# Fitting a minibinder to a RimI-like acetylase

A surface that mixes acidic, basic and oily side chains is an awkward thing to bind. A partner has to cover the oily patches, make up for the water it strips from polar groups, and negotiate both kinds of charge. The ribosomal protein S18 acetylase RimI-like enzyme from Kribbella posed this problem for an 82-residue minibinder. Nothing was measured in a lab: all structures and outcomes here were computed predictions.

Target: MQIRSYVDADLARLIDLTIDTFGPFFEDSFRPLVGETIFTRQHGDWRGDYHQEVAGLHDPAQHKYVAIAEENGVLLGYVAWNVEPARSKGTVALLAVSAAYRRSNAGTALCEHAFEAMRAAHAEYVEIGTGGDDFHAPARAFYESLGCVKLPLAVYFREL

Starting binder: MSSFLRDIIILYGGYVDPETQEELERMYEELKEELKKVSEEEKDALIKKFTNDVMSFMRSNGYHRMVPFSQIYKAVKDSLAE

In silico complex, binder last:
Amino acid sequence: MQIRSYVDADLARLIDLTIDTFGPFFEDSFRPLVGETIFTRQHGDWRGDYHQEVAGLHDPAQHKYVAIAEENGVLLGYVAWNVEPARSKGTVALLAVSAAYRRSNAGTALCEHAFEAMRAAHAEYVEIGTGGDDFHAPARAFYESLGCVKLPLAVYFREL
Amino acid sequence: MSSFLRDIIILYGGYVDPETQEELERMYEELKEELKKVSEEEKDALIKKFTNDVMSFMRSNGYHRMVPFSQIYKAVKDSLAE
Repeated sequence: MQIRSYVDADLARLIDLTIDTFGPFFEDSFRPLVGETIFTRQHGDWRGDYHQEVAGLHDPAQHKYVAIAEENGVLLGYVAWNVEPARSKGTVALLAVSAAYRRSNAGTALCEHAFEAMRAAHAEYVEIGTGGDDFHAPARAFYESLGCVKLPLAVYFREL
Repeated sequence: MSSFLRDIIILYGGYVDPETQEELERMYEELKEELKKVSEEEKDALIKKFTNDVMSFMRSNGYHRMVPFSQIYKAVKDSLAE
């Protein structure tokens, strides 16, 4: 397994992996939870939103970086992170690992790569967001296994 | 306060700290100046880049609410049209 910096040729594969990884949340968790009206207004075009979001993850001029885990030309996963030098702070924006390699150490290797890059940029801590729902339970367990401390938050919806 | 900033505050749950608000306004003023310097064909790409920059900036400041690209993009477009 090799970890390397993103290049523009990677974009299509990252979009596909992002949609495959996180798409089930929107259709199988969020939509039935909040109902059709809220889903349509909030995330009715979640695929299009990911096309635009993933295209903006890599922008080193804005301290936004992406690294790829790859083996024999196969995408294992990626991590997107930001640094804010004035606040000595890092942020993990997205982390996705291919379902075929879920039991590999790719997620850990990607996060440790991002943490080392943040340290090199003089970040003193990192903040990572994930959901509190059942779909995101594996992500919560993973970040806790890395030594992250959880601050639980809640978001509420109500149709009017 | 700009219509953009008002819409961002609403989209992120009704509260954004003063320092984050100040930087959002500075970013928005910079976008308006850059839009004067580019062709009409280039403007939408700048707005999309700005939308991604806002998303990343809000995440970096601890605002982890799942606000979709399309809603921020609309807030920017609506504010620019005033």

The binder met the target through helix 3, helix 4 and the loop between them. Each step was made on, and compared with, the best design so far, called the reference.

## Step 1: Asp53 to Asn

Predicted affinity increased when Asp53 became Asn. This helix 3 aspartate had formed a salt bridge with the target's Lys64 but also sat near its Asp59. Asparagine hydrogen-bonded to the same lysine and rested against the target's Gln62, probably relieving the repulsion between acids. The variant became the reference.

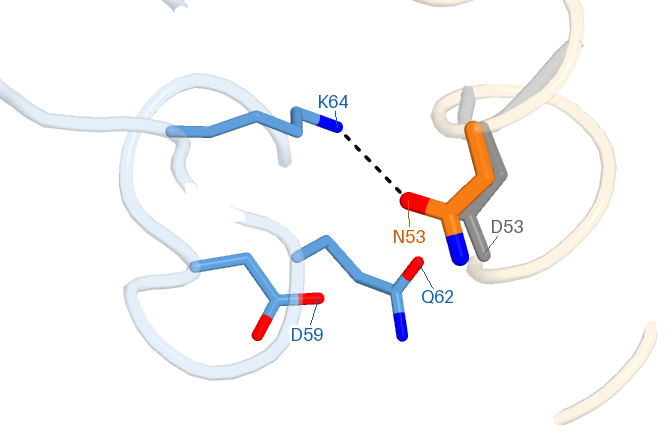
Asp53 to Asn, with the old side chain gray, the new one orange, and target Asp59, Gln62 and Lys64 blue. Dashes in these pictures mark polar contacts in a single prediction; a bond that most other predictions lack is treated as absent in the text.

## Step 2: Asn52 to His

When it came to Asn52 to His, modelled binding got far worse. In helix 3, asparagine had hydrogen-bonded to the backbone of target Gln52 and lain against target Gly56. A ring may fit poorly there, though the variant could not be placed reliably.

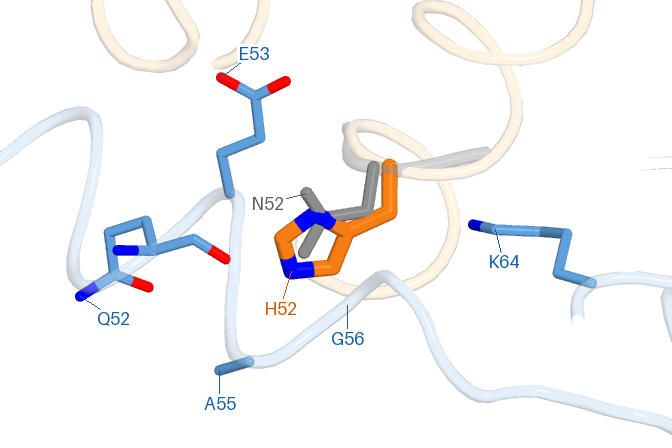
Asn52 to His, with target Gln52, Glu53 and Gly56.

## Step 3: Thr51 to Val, Gln71 to Leu, Glu82 to Gln

This variant was expected to bind more tightly, and all three replacements were kept. Binder positions 51 and 82 made no lasting target contact, while Leu71 in helix 4 gave up a hydrogen bond to the backbone of target Arg41. Target Glu53 lost its salt bridge with binder Arg59 but gained packing and a backbone hydrogen bond from binder Phe69. No single replacement could be credited.

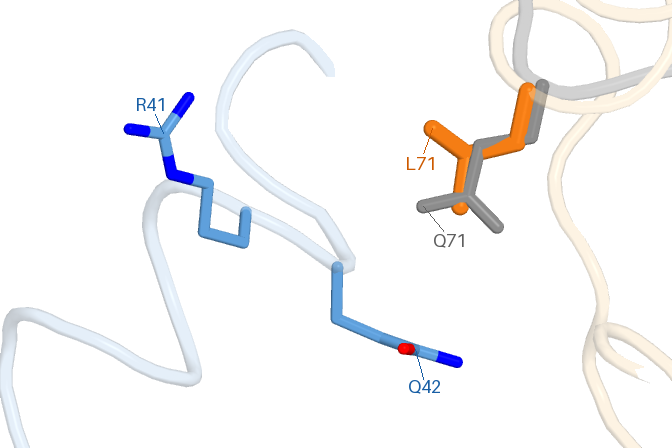
Gln71 to Leu, with target Arg41 and Gln42.

## Step 4: Leu46 to Ala

Leu46 to Ala seemed not to matter for predicted binding. Neither side chain at this helix 3 position steadily touched the target, and the reference stood.

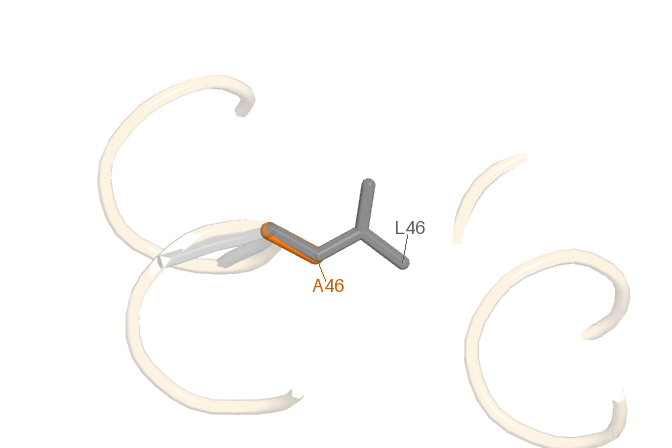
Leu46 to Ala, with no target residue near enough to draw.

## Step 5: Lys48 to Asp, Arg59 to Leu, Pro68 to Phe, Phe69 to Trp

The complex was predicted to form far less readily, and no dependable arrangement emerged. Binder Lys48 had leaned on target Gln52, and binder Arg59 on target Thr91 and Ala93. The binder's Pro68 and Phe69 had nestled around target Asp49, where larger rings may have lacked room.

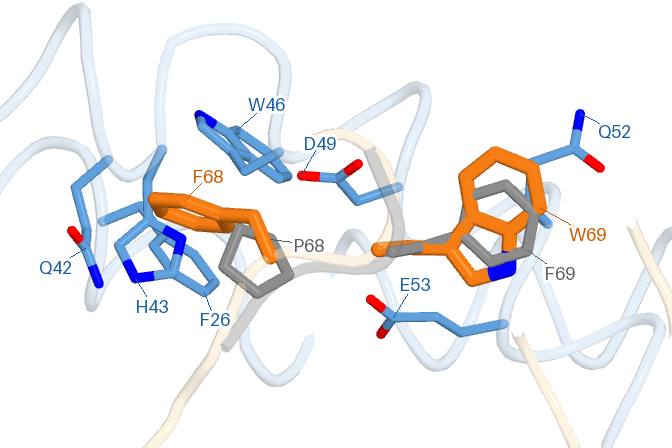
Pro68 to Phe and Phe69 to Trp, laid onto the earlier design's pose, with target His43, Asp49 and Gln52.

## Step 6: Ile8 to Leu, Met27 to Arg, Leu46 to Ala, Asn61 to Ser

Computed affinity rose, and all four replacements entered the reference. The first three had no steady target contact. In helix 3, Asn61 had hydrogen-bonded to target Arg87, whereas serine only grazed the target's Arg87 and Lys89. The contacts did not explain the gain.

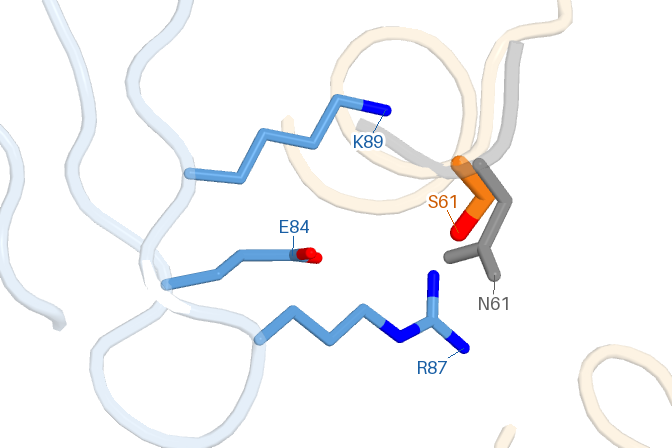
Asn61 to Ser, with target Glu84, Arg87 and Lys89.

## Step 7: Glu19 to Pro, Lys48 to Arg, Ser56 to Phe, Phe57 to Pro

Here predicted binding got much worse, leaving no trustworthy complex to inspect. Phenylalanine removed the hydroxyl through which binder Ser56 had bonded to target Lys64. Prolines, which lack a backbone hydrogen-bond donor, may also have disrupted helices 2 and 3.

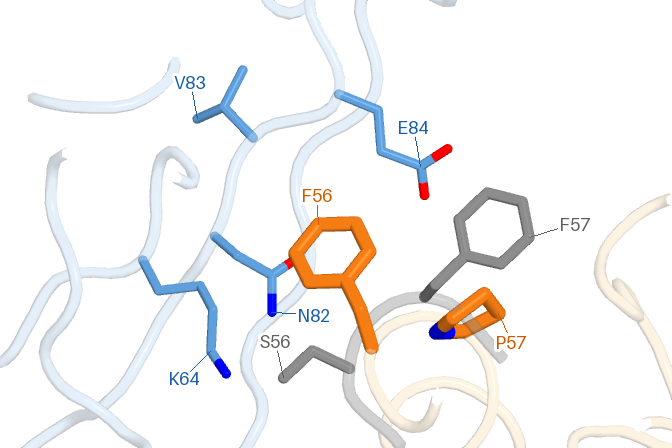
Ser56 to Phe and Phe57 to Pro, with target Lys64, Asn82 and Glu84.

## Step 8: Met55 to Arg

The Met55 to Arg variant was expected to bind about as well as the reference, and was not kept. From helix 3, arginine lay against target Glu53 as methionine had, and added a salt bridge. The cost of pulling water off both charges may have cancelled that attraction.

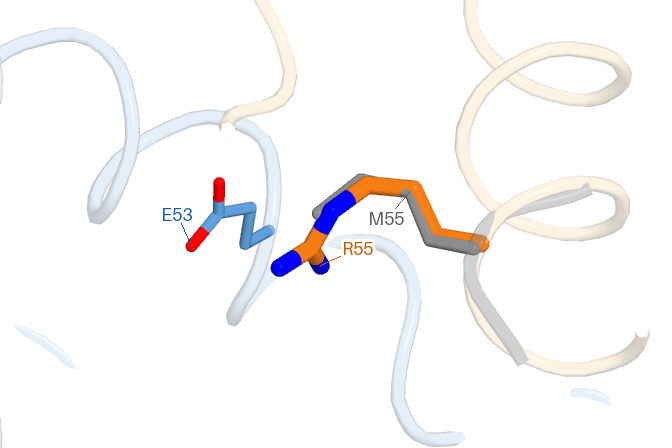
Met55 to Arg, with target Glu53.

## Step 9: Pro68 to Glu

Pro68 to Glu seemed to hurt predicted binding badly. Glutamate hydrogen-bonded to target His43 but brought negative charge close to target Asp49, and binder Phe69 lost its hold on target Glu53. Repulsion and a loop no longer stiffened by proline were both plausible causes.

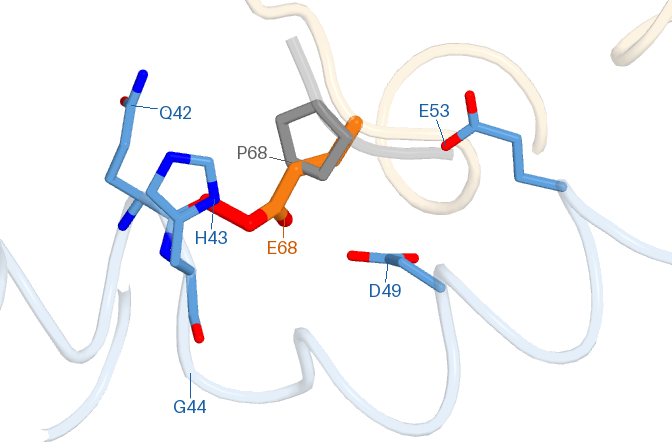
Pro68 to Glu, with target His43, Asp49 and Glu53.

## Step 10: Lys48 to Thr, His64 to Lys, Arg65 to Val

The modelled complex formed much less readily. In the binder's loop, His64 had hydrogen-bonded to target Glu127 and fitted against it and Gly129. Lysine instead made a salt bridge with that glutamate and leaned on target Leu153. Binder positions 48 and 65 loosened their contacts, and binder Met66 left target Phe25, so lost packing may have outweighed the new charge pair.

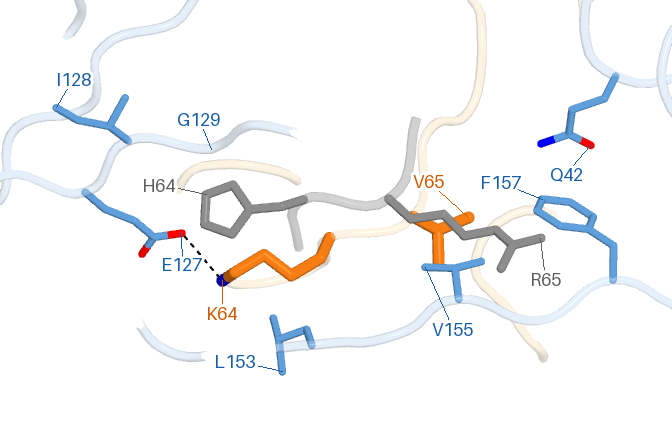
His64 to Lys and Arg65 to Val, with target Glu127, Gly129 and Leu153.

## Step 11: Ser56 to Asp, Ser61 to Asp, Pro68 to Ser, Phe69 to Tyr

Predicted affinity fell steeply. The new aspartates formed salt bridges with the target's Lys64 and Arg87, and the loop gained hydrogen bonds. However, binder Ser68 lacked proline's packing against target His43 and Asp49, and binder Tyr69 let go of target Glu53. Those losses may have dominated.

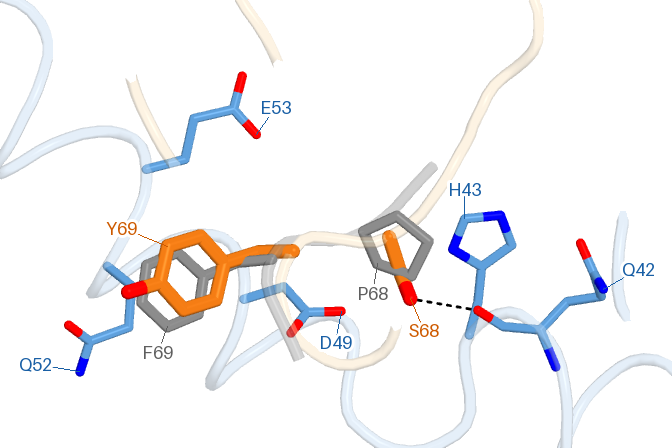
Phe69 to Tyr and Pro68 to Ser, with target His43, Asp49 and Glu53.

## Step 12: Thr20 to Tyr, Lys49 to Arg, Asn52 to His, Arg59 to Lys

With these replacements, computed binding got far worse. Binder Tyr20, Arg49 and Lys59 gained polar contacts with target Arg87, Asp59 and Ala93, respectively. Binder His52 kept the bond to the backbone of target Gln52, though binder Phe69 slipped off target Asp49. The contacts explained little, but histidine was a suspect, having fared badly alone.

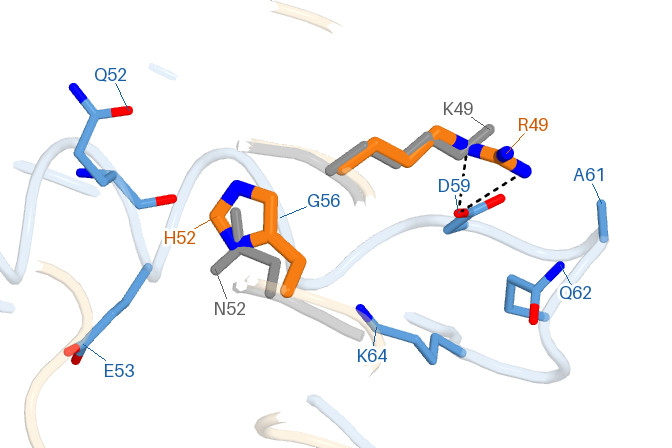
Asn52 to His and Lys49 to Arg, with target Gln52, Gly56 and Asp59.

## Step 13: Asn52 to His, Arg59 to Glu, Met66 to Asn, Phe69 to Met

This variant was expected to bind far less tightly, and its position on the target was uncertain. Besides repeating the histidine, it put a polar group where binder Met66 had covered target Phe25 and Phe26, and removed the aromatic ring at binder position 69. Any of the four replacements could have contributed.

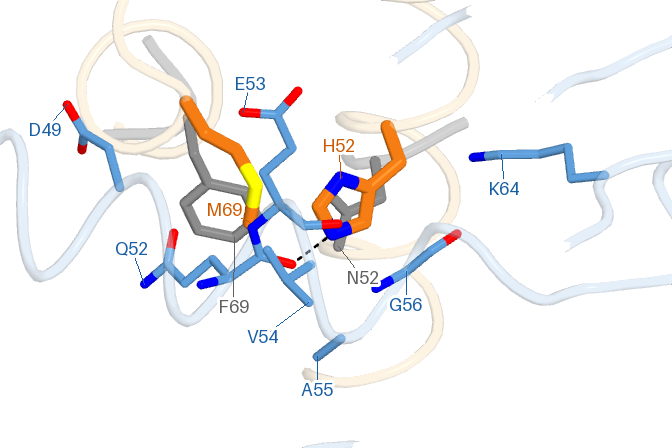
Asn52 to His and Phe69 to Met, with target Asp49, Gln52 and Gly56.

## Step 14: Ser56 to Ala, Phe69 to Leu, Ser70 to Leu

These replacements seemed very damaging to predicted binding, and yielded no convincing pose. Binder Ser56 and Ser70 had hydrogen-bonded to target Lys64 and Asp49, respectively. Removing both hydroxyls along with the Phe69 ring probably cost polar contacts and packing together.

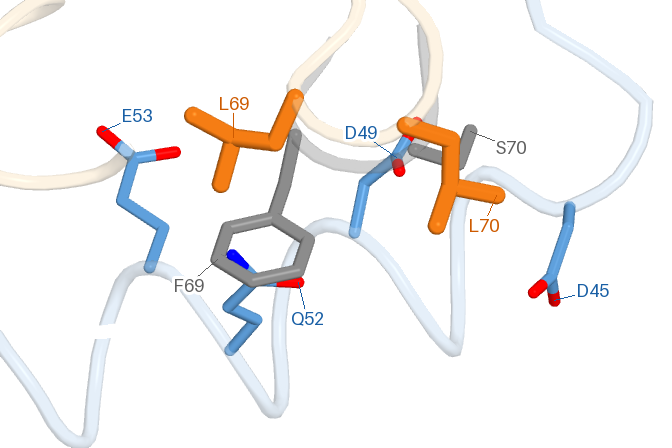
Phe69 to Leu and Ser70 to Leu, with target Asp49, Gln52 and Glu53.

## Step 15: Lys49 to Ile, Asn53 to Gln, Arg59 to Leu, Ser60 to Asn

After these helix 3 replacements, the complex was predicted to form far less readily. Binder Leu59 still covered target Thr91 and Ala93, while binder Asn60 gained a hydrogen bond to that threonine but stopped packing against target Glu84. Binder Gln53 lost the bond to target Lys64, another possible cause.

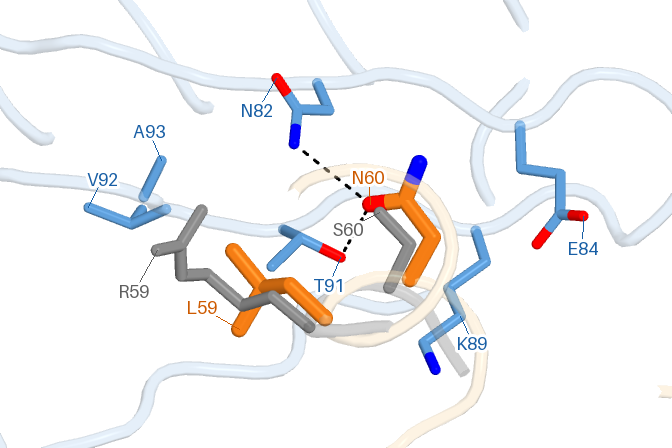
Ser60 to Asn and Arg59 to Leu, with target Asn82, Thr91 and Ala93.

## Step 16: Asn52 to Tyr, Phe57 to Trp, Ser60 to Asp

Computed affinity dropped sharply, and the binder found no reliable placement. Tyrosine may have been too bulky beside target Gly56. Binder Ser60 had sat against target Glu84, which would probably repel an aspartate.

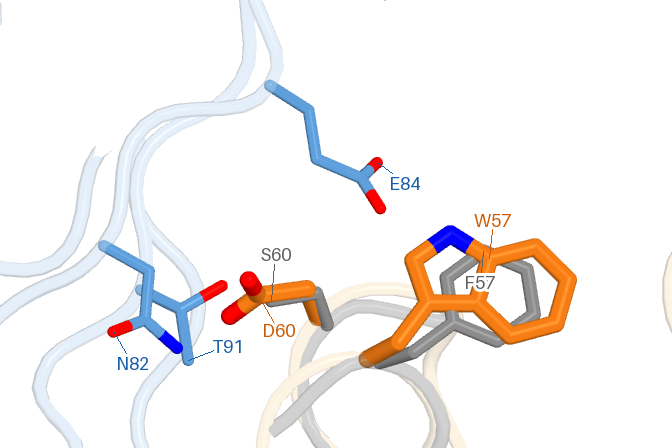
Ser60 to Asp and Phe57 to Trp, laid onto the earlier design's pose, with target Asn82, Glu84 and Thr91.

## Step 17: Lys49 to Arg, Asn53 to Lys, Ser60 to Gly

For this combination, modelled binding got much worse. Binder Lys53 lost the hydrogen bond to target Lys64. Glycine kept a backbone bond to target Lys89 but had no side chain to reach target Asn82 or Glu84, and may have loosened the helix. Target Glu53 also switched from binder Phe69 back to binder Arg59.

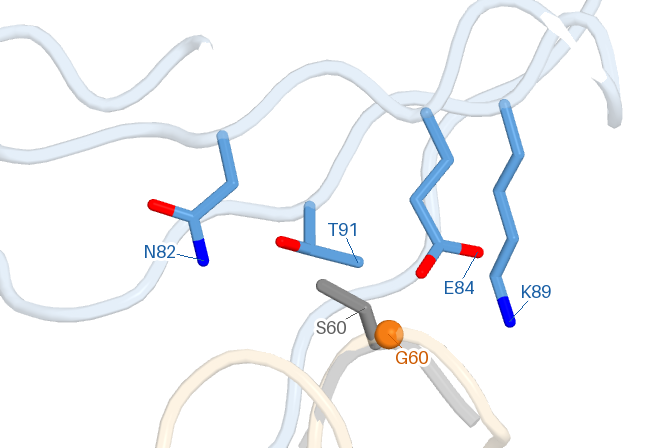
Ser60 to Gly, with target Asn82, Glu84 and Lys89.

## The resulting design

The best design came from step 6 and was predicted to bind far better than the start. It carried the replacements from steps 1, 3 and 6.

Final binder: MSSFLRDLIILYGGYVDPETQEELERRYEELKEELKKVSEEEKDAAIKKFVNNVMSFMRSSGYHRMVPFSLIYKAVKDSLAQ

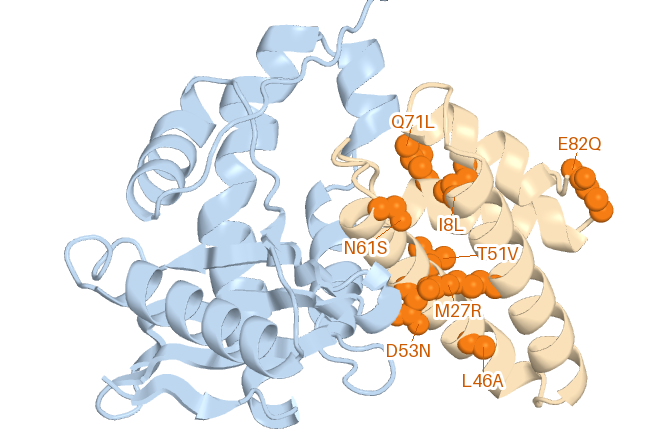
The final complex, with the target pale blue, the binder pale orange, and side chains that differ from the start as orange spheres.

## What this target wanted

Along binder helix 3, the predictions favored compact, neutral hydrogen-bonding groups: Asn52 against the target's backbone, Asn53 and Ser56 at its Lys64, and Ser60 at its Asn82. In the loop, they favored His64 at target Glu127, oily Met66 on target Phe25 and Phe26, and Pro68 against target His43. In helix 4, they favored aromatic Phe69 and the Ser70 hydroxyl around target Asp49. Of these preferences, only those at 52, 53 and 68 were tested singly.

The predictions disfavored acids beside target acids, rings at binder position 52, and combinations that put prolines in helices or replaced Phe69. Extra salt bridges never came with a predicted gain, whereas trading one for a neutral hydrogen bond, near a like charge, did.